# Redesigning a minibinder against an archaeal MIP18 family-like protein

The target is a MIP18 family-like domain-containing protein from Archaea.

Target sequence: MLDVLSSWQEPHGSGTIAESGALKAMQADDDGSVRIKVTPARAHCPCCLLDLIDLRNALQKKRKISSAFIEVEGIPDVHRWTSSINE

Starting binder sequence: PAEIILIFARELKKREPQNADLIDRLIAVVEEEGGLTREQVDRTLEGEHSPNARRVRRKFYAIISFANN

A model of the two together, with the target as the first chain:
């Protein structure tokens, strides 16, 4: 889990999601559930949405993670983003 | 919503050129039908069981969900 998040590049070249500030929070539960909060770099960017779908899939491929949930915050239409990403 | 689906599908094709053939098949459905449903994704990709096809399928489900909300 931590190695995926620590190395994940923000799609517009600002560094990792941790360095750019896009990663706002993370929580891992004992049952292997992971929840993260992110603010995408751009509110109307197909690249940002598709990147977050890829991030969720990468997290869910880790042996220790049973499920990953990505909550979007800090932009308009956060429910639309969150719902589609976690489809 | 067809226009939104096409914008996202074309971006996905740029990100995943190895999946261009599968993505183009779905783009063709959007252009012909004026939209795309999950059932149309399933029908278009019927028999495609590779990991890449599963990835494309899931991404189009998300794109459809985003376009319809």
């Amino acid at each position: 889990m931590l190695d995926v998040l620590s190395s994940w590049q923000e799609p517009h070249g600002s560094g990792t999601i941790a360095e750019s500030g896009a990663l706002k929070a993370m929580q891992a539960d004992d049952d292997g559930s992971v929840r993260i909060k992110v603010t995408p770099a751009r509110a109307h960017c197909p690249c940002c949405l598709l990147d977050l779908i890829d991030l969720r899939n990468a997290l869910q491929k880790k042996r220790k993670i049973s499920s990953a949930f990505i909550e979007v915050e800090g932009i308009p239409d956060v429910h639309r983003w969150t719902s589609s990403i976690n489809e | 919503p067809a226009e939104i689906i096409l914008i996202f599908a074309r971006e996905l094709k740029k990100r995943e050129p190895q999946n261009a053939d599968l993505i183009d098949r779905l783009i063709a459905v959007v252009e012909e039908e004026g939209g795309l449903t999950r059932e149309q994704v399933d029908r278009t990709l019927e028999g495609e069981h590779s990991p890449n096809a599963r990835r494309v399928r899931r991404k189009f489900y998300a794109i459809i969900s985003f376009a319809n909300n």

Every structure and outcome here comes from computational prediction rather than measurement.

## Design 1: H49D

Binder residue H49 sits in a loop and has no consistent contact with the target. H49D may leave the binder about as potent as the starting design. The aspartate finds no steady partner either, which probably explains why its charge matters so little. The starting design remains the best so far.

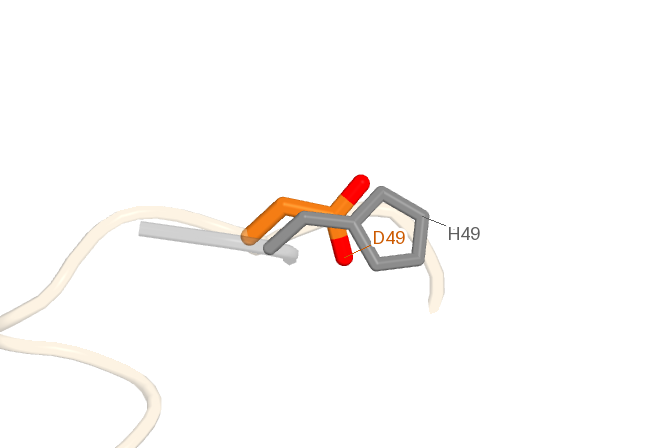
H49D, with the old side chain in gray and the new in orange; target residues, blue in the close-ups, are too distant to appear here. Here and below, any dashes link polar atoms that lie close in one sampled model; some don't hold up in repeat predictions, and the text doesn't count them.

## Design 2: R38N/I63L

In binder helix 3, R38 forms a salt bridge with target E87, while I63 in helix 4 rests against target L50. The predicted effect of R38N/I63L on binding, judged against the starting design, is a reduction.

The variant cannot be placed reliably on the target. Asparagine lacks the charge for a salt bridge, and leucine branches differently from isoleucine, so either replacement could be responsible. Neither is kept.

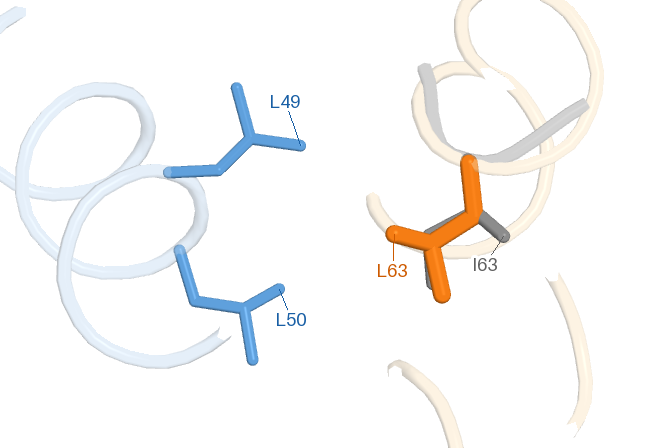
I63L beside target L49 and L50.

## Design 3: F8N/S65K

F8 in binder helix 1 lies against target P46 and L49, and S65 in helix 4 touches target S84. In predicted binding, F8N/S65K versus the starting design gives a large advantage to the variant, which becomes the best design so far.

N8 retains only the P46 contact. K65, however, reaches along target S83, S84 and E87, with a hydrogen bond to S83 and a salt bridge to E87. A long, positive side chain plausibly suits this polar, acidic patch, although this comparison cannot separate the replacements. Both carry forward.

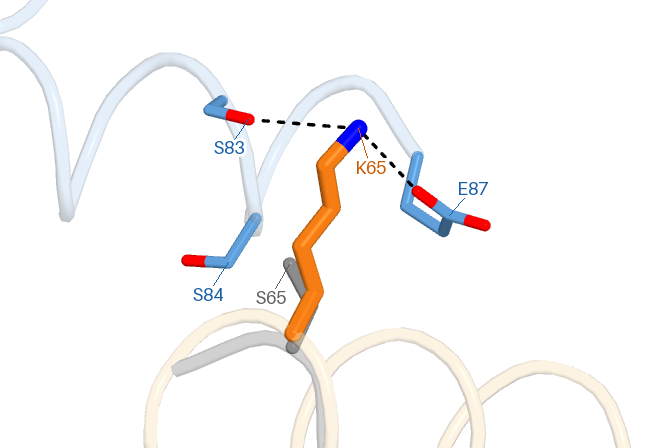
S65K with target S83, S84 and E87.

## Design 4: R15E

R15 in binder helix 1 touches target L50 and forms salt bridges with target D51 and D54. After R15E, predicted binding deteriorates relative to the best design so far.

The binder shifts, and E15 now forms a salt bridge with target R42 and touches target C47, hydrogen bonding to its backbone. Binder E11 loses target C47 and L50. Repulsion from the aspartates probably favors this rearrangement, and the new contacts apparently do not compensate. R15 stays.

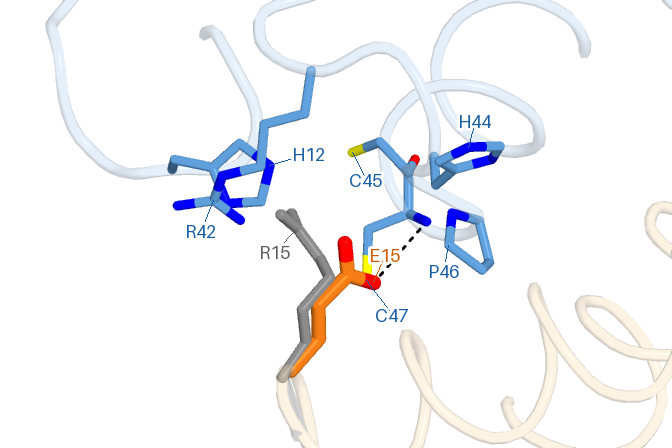
R15E near target R42, H44 and C47, with the earlier binder superimposed on the variant's pose.

## Design 5: I4K/E11H

Both positions lie in binder helix 1, where I4 grazes target R80 and E11 lies across target P46, C47 and L50. I4K/E11H may render the binder less potent than the best design so far.

K4 puts a positive charge near target R80, H11 keeps only P46, and binder I7 and N8 both lose that proline. Charge repulsion and poorer packing are each plausible causes, and the pair is dropped.

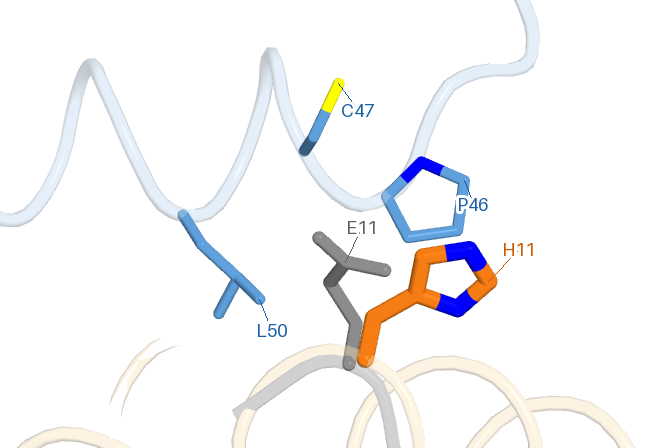
E11H with target P46, C47 and L50.

## Design 6: N8L

N8, the asparagine introduced into binder helix 1, touches target P46. The computed effect of N8L on binding, judged against the best design so far, is an improvement.

Leucine holds P46 and recovers the contact with target L49 that the original phenylalanine made, although binder L12 eases away from target L50. A nonpolar side chain probably suits this hydrophobic patch better than an amide, which is costly to remove from water. The best design so far now carries L8 and K65.

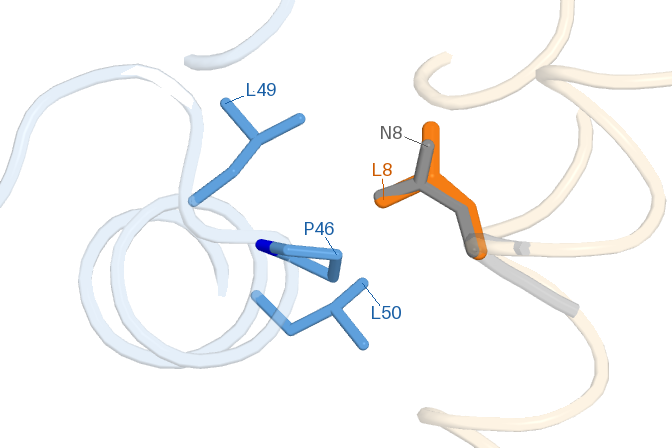
N8L beside target P46, L49 and L50.

## Design 7: R15L/K59E

Binder R15 touches target L50 and pairs with target D51 and D54. From binder helix 4, K59 also forms a salt bridge with D54. In modelled binding, R15L/K59E versus the best design so far gives a large advantage to the existing design, which is retained.

The binder moves, bringing L15 against target C47 and E59 against target L50, while binder L8 loses target L49. Removing positive charge and adding negative charge opposite the aspartates probably undermines the earlier arrangement.

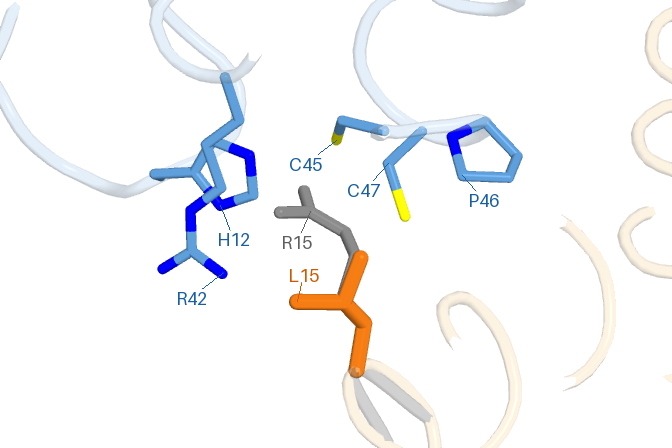
R15L near target R42, P46 and C47, with the earlier binder overlaid on the variant's pose.

## Design 8: L12R/F66L

L12 in binder helix 1 only brushes target L50. F66 in helix 4 nestles among target L49, R80, W81 and S84, with a backbone hydrogen bond to R80. After L12R/F66L, predicted binding deteriorates sharply from the best design so far.

No dependable arrangement of the complex emerges. Leucine may underfill the space occupied by the aromatic ring, or arginine may be poorly tolerated beside target L50. Both replacements are discarded.

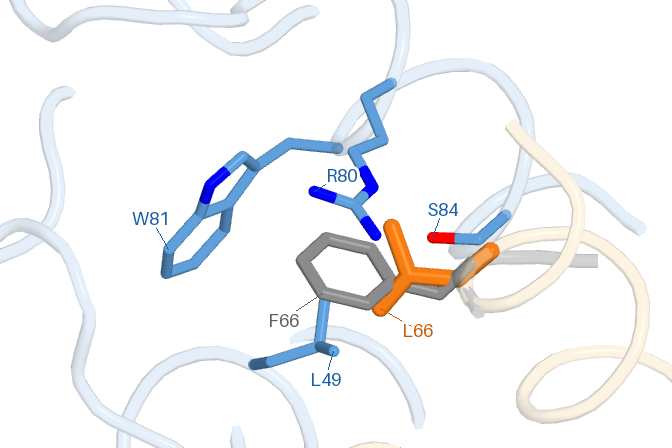
F66L with target L49, R80, W81 and S84, the variant superimposed on the earlier design's pose.

## Design 9: K65R/F66M

In binder helix 4, K65 hydrogen bonds to target S83 and pairs with target E87, while F66 sits among target L49, R80, W81 and S84. K65R/F66M may make the binder far less potent than the best design so far.

Its placement is too uncertain for contacts to be assigned. Flexible methionine may substitute poorly for a flat ring, and arginine presents its charge with a different geometry from lysine. Neither is adopted.

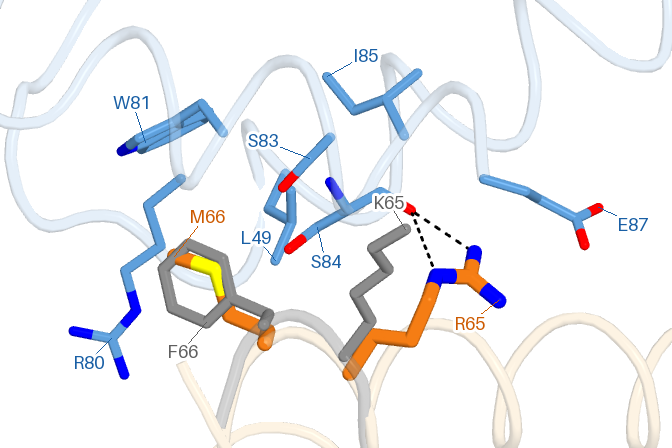
F66M and K65R with target residues including L49, W81, S83 and E87.

## Design 10: R15Y/K65R

Binder R15 forms salt bridges with target D51 and D54, and binder K65 engages target S83, S84 and E87. Judged against the best design so far, the expected effect of R15Y/K65R on binding is a large reduction.

The binder repositions, with Y15 against target R42. R65 keeps the E87 salt bridge and hydrogen bonds to the backbone of target S84 and I85, but approaches the positive target R56. The shift resembles those in designs 4 and 7, suggesting that losing R15 contributes, though R65 may share the blame. The pair is set aside.

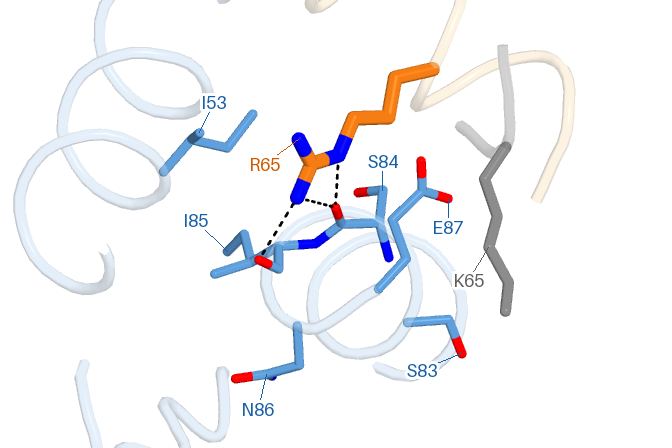
K65R with target residues including I53, S84, I85 and E87.

## Design 11: A62K/F66W

A62 in binder helix 4 has glancing contact with target I53, S84 and E87. A turn further along, F66 meets target L49, R80, W81 and S84. Comparing A62K/F66W with the best design so far, predicted binding strongly favors the latter, so neither replacement is kept.

W66 retains the partners of F66. K62 touches target I53 and hydrogen bonds to the backbone of target I85, but lies near target R56. Binder R38 loses its salt bridge to target E87, and binder I63 loses target L50. Added bulk and repulsion may be disturbing the surrounding fit.

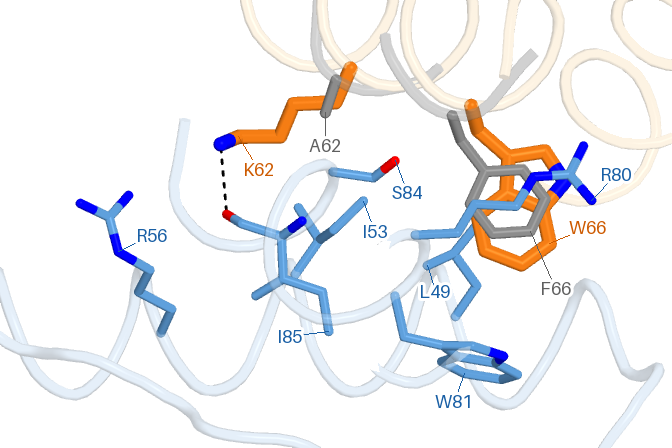
F66W and A62K with target residues including L49, I53, R56 and W81.

## Design 12: K65A

Binder K65 runs along target S83, S84 and E87, making its hydrogen bond and salt bridge. After K65A, computed binding deteriorates compared with the best design so far.

Alanine still touches S84 and E87 but can make neither polar interaction. Because this replacement comes alone, it isolates the value of the lysine and supports the inference that S65K helped in design 3. K65 stays.

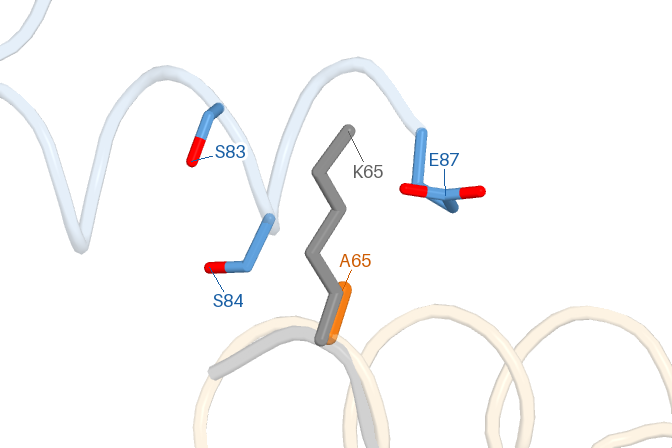
K65A beside target S83, S84 and E87.

## Design 13: K59R/A62V

In binder helix 4, K59 pairs with target D54, and A62 skims target I53, S84 and E87. K59R/A62V may leave the binder much less potent than the best design so far.

R59 preserves the salt bridge and touches I53, V62 rests against I53 and S84, and binder R55 gains a salt bridge to D54. Binder I63 loses target L50, but the contacts do not readily explain so large a decline. Crowding at position 62 is one possibility. Both replacements are dropped.

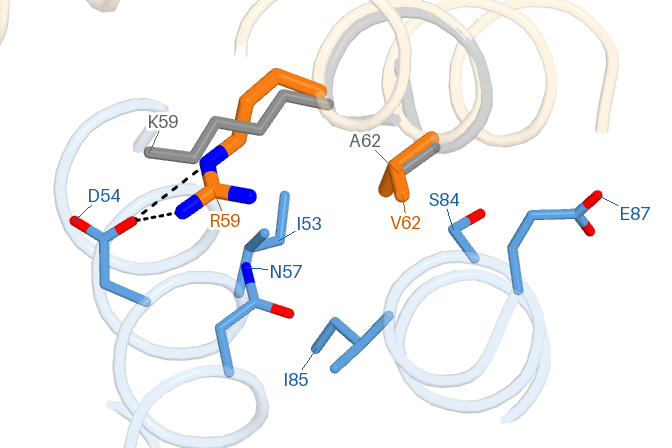
A62V and K59R with target residues including I53, D54 and S84.

## Design 14: R15T/E16N

Binder R15 pairs with target D51 and D54, while E16, in the adjoining loop, holds a like charge close to D54. The predicted effect of R15T/E16N on binding, relative to the best design so far, is a large reduction.

Neither new residue maintains contact with the target. Any relief from removing the charge of E16 is probably outweighed by losing the arginine's salt bridges and packing. The pair is not carried forward.

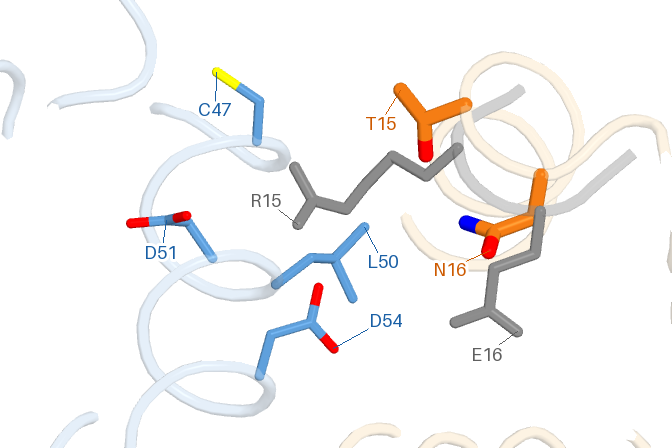
R15T and E16N with target C47, L50, D51 and D54.

## Design 15: K59N

This replacement changes only binder K59, the helix 4 salt bridge partner of target D54. In predicted binding, K59N versus the best design so far is roughly a tie.

N59 makes only faint contact with target I53. However, binder R55 now pairs with D54, and binder R58 hydrogen bonds to target N57, so neighboring residues seem able to cover the loss. With no clear gain, K59 remains.

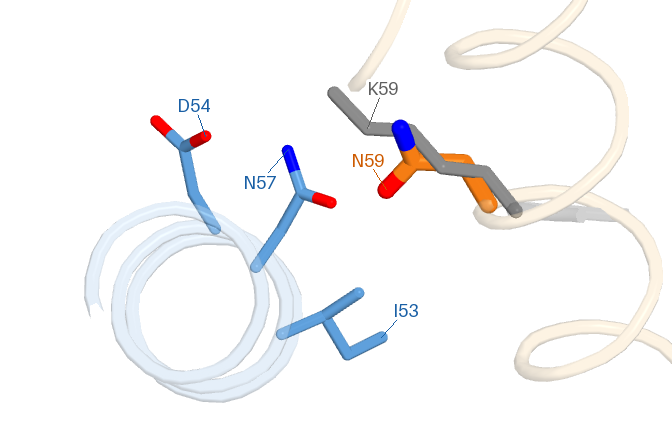
K59N beside target I53, D54 and N57.

## Design 16: R15E/R25L

Binder R15 engages target L50, D51 and D54, whereas R25 in binder helix 2 has no lasting target contact. After R15E/R25L, modelled binding falls far below that of the best design so far.

L25 also stays off the interface. The binder shifts, E15 hydrogen bonds to the backbone of target C47, and binder L8 loses target L49 while gaining target H44. Charge reversal is the likely main cause, since R15E alone is unfavorable in design 4, but an indirect effect of R25L cannot be excluded. Neither is kept.

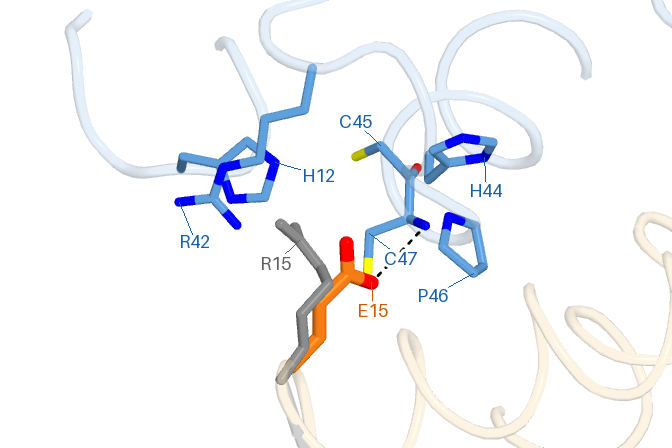
R15E near target H44, P46 and C47, with the earlier binder aligned to the variant's pose.

## Design 17: E11I/A67W

E11 in binder helix 1 contacts target P46, C47 and L50, and A67 in helix 4 just reaches target R80. E11I/A67W may render the binder far less potent than the best design so far.

The prediction gives no trustworthy placement, leaving the cause open. Isoleucine branches close to the backbone and may fit poorly where glutamate lies, or tryptophan may be too large at position 67. Both are discarded.

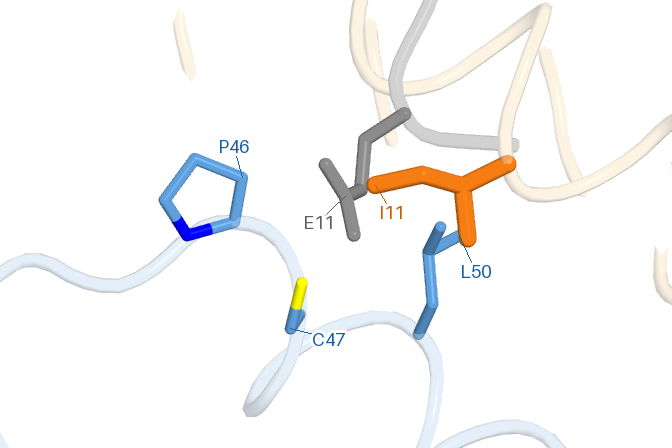
E11I with target P46, C47 and L50.

## Design 18: L12F/R38G

L12 in binder helix 1 lightly contacts target L50, and R38 in helix 3 pairs with target E87. The computed effect of L12F/R38G on binding, judged against the best design so far, is a reduction.

F12 still only grazes L50, and G38 has no stable target contact. Binder R55 gains a salt bridge to target D54 and binder K59 meets target I53, apparently without making up the difference. The lost E87 salt bridge or glycine's tendency to loosen helices could explain the result, though F12 may contribute. Neither replacement is retained.

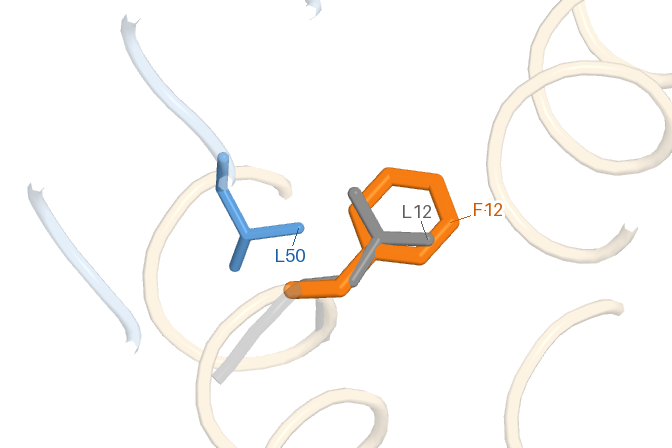
L12F beside target L50.

## The final design: F8L/S65K

The overall best is design 6, which has a confidently modelled interface and is predicted to bind far better than the starting design.

Final binder sequence: PAEIILILARELKKREPQNADLIDRLIAVVEEEGGLTREQVDRTLEGEHSPNARRVRRKFYAIIKFANN

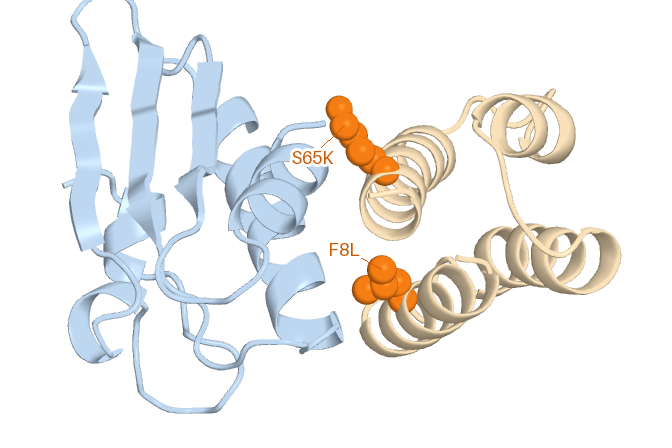
The final complex, with the target in pale blue, the binder in pale orange and the side chains changed by F8L/S65K as orange spheres.

## What this target wants from a binder

The predictions favor a binder whose helices 1 and 4 cover the hydrophobic surface around target P46, L49, L50 and W81. At binder position 8, leucine does better than asparagine, although it is never compared directly with phenylalanine. Binder I7, E11, I63 and F66 supply further packing. Keeping phenylalanine at 66, glutamate at 11, isoleucine at 63 and a small residue at 62 looks safest, with the caution that these positions are only changed alongside others.

Around that surface, the predictions favor positive side chains facing the target's acidic residues. The clearest cases are binder R15 opposite target D51 and D54, and binder K65 opposite target S83 and E87, each supported by a single replacement. Binder R38 probably helps at E87 too, while K59 tolerates asparagine.

Above all, the predictions argue against giving up R15: every design lacking it fares worse, and most shift on the target. They also suggest avoiding extra bulk at binder positions 62 and 66, and new positive charges close to target R56 or R80. An added contact is worth judging by what happens to the rest of the interface, since several variants gain contacts and are still predicted to bind less well.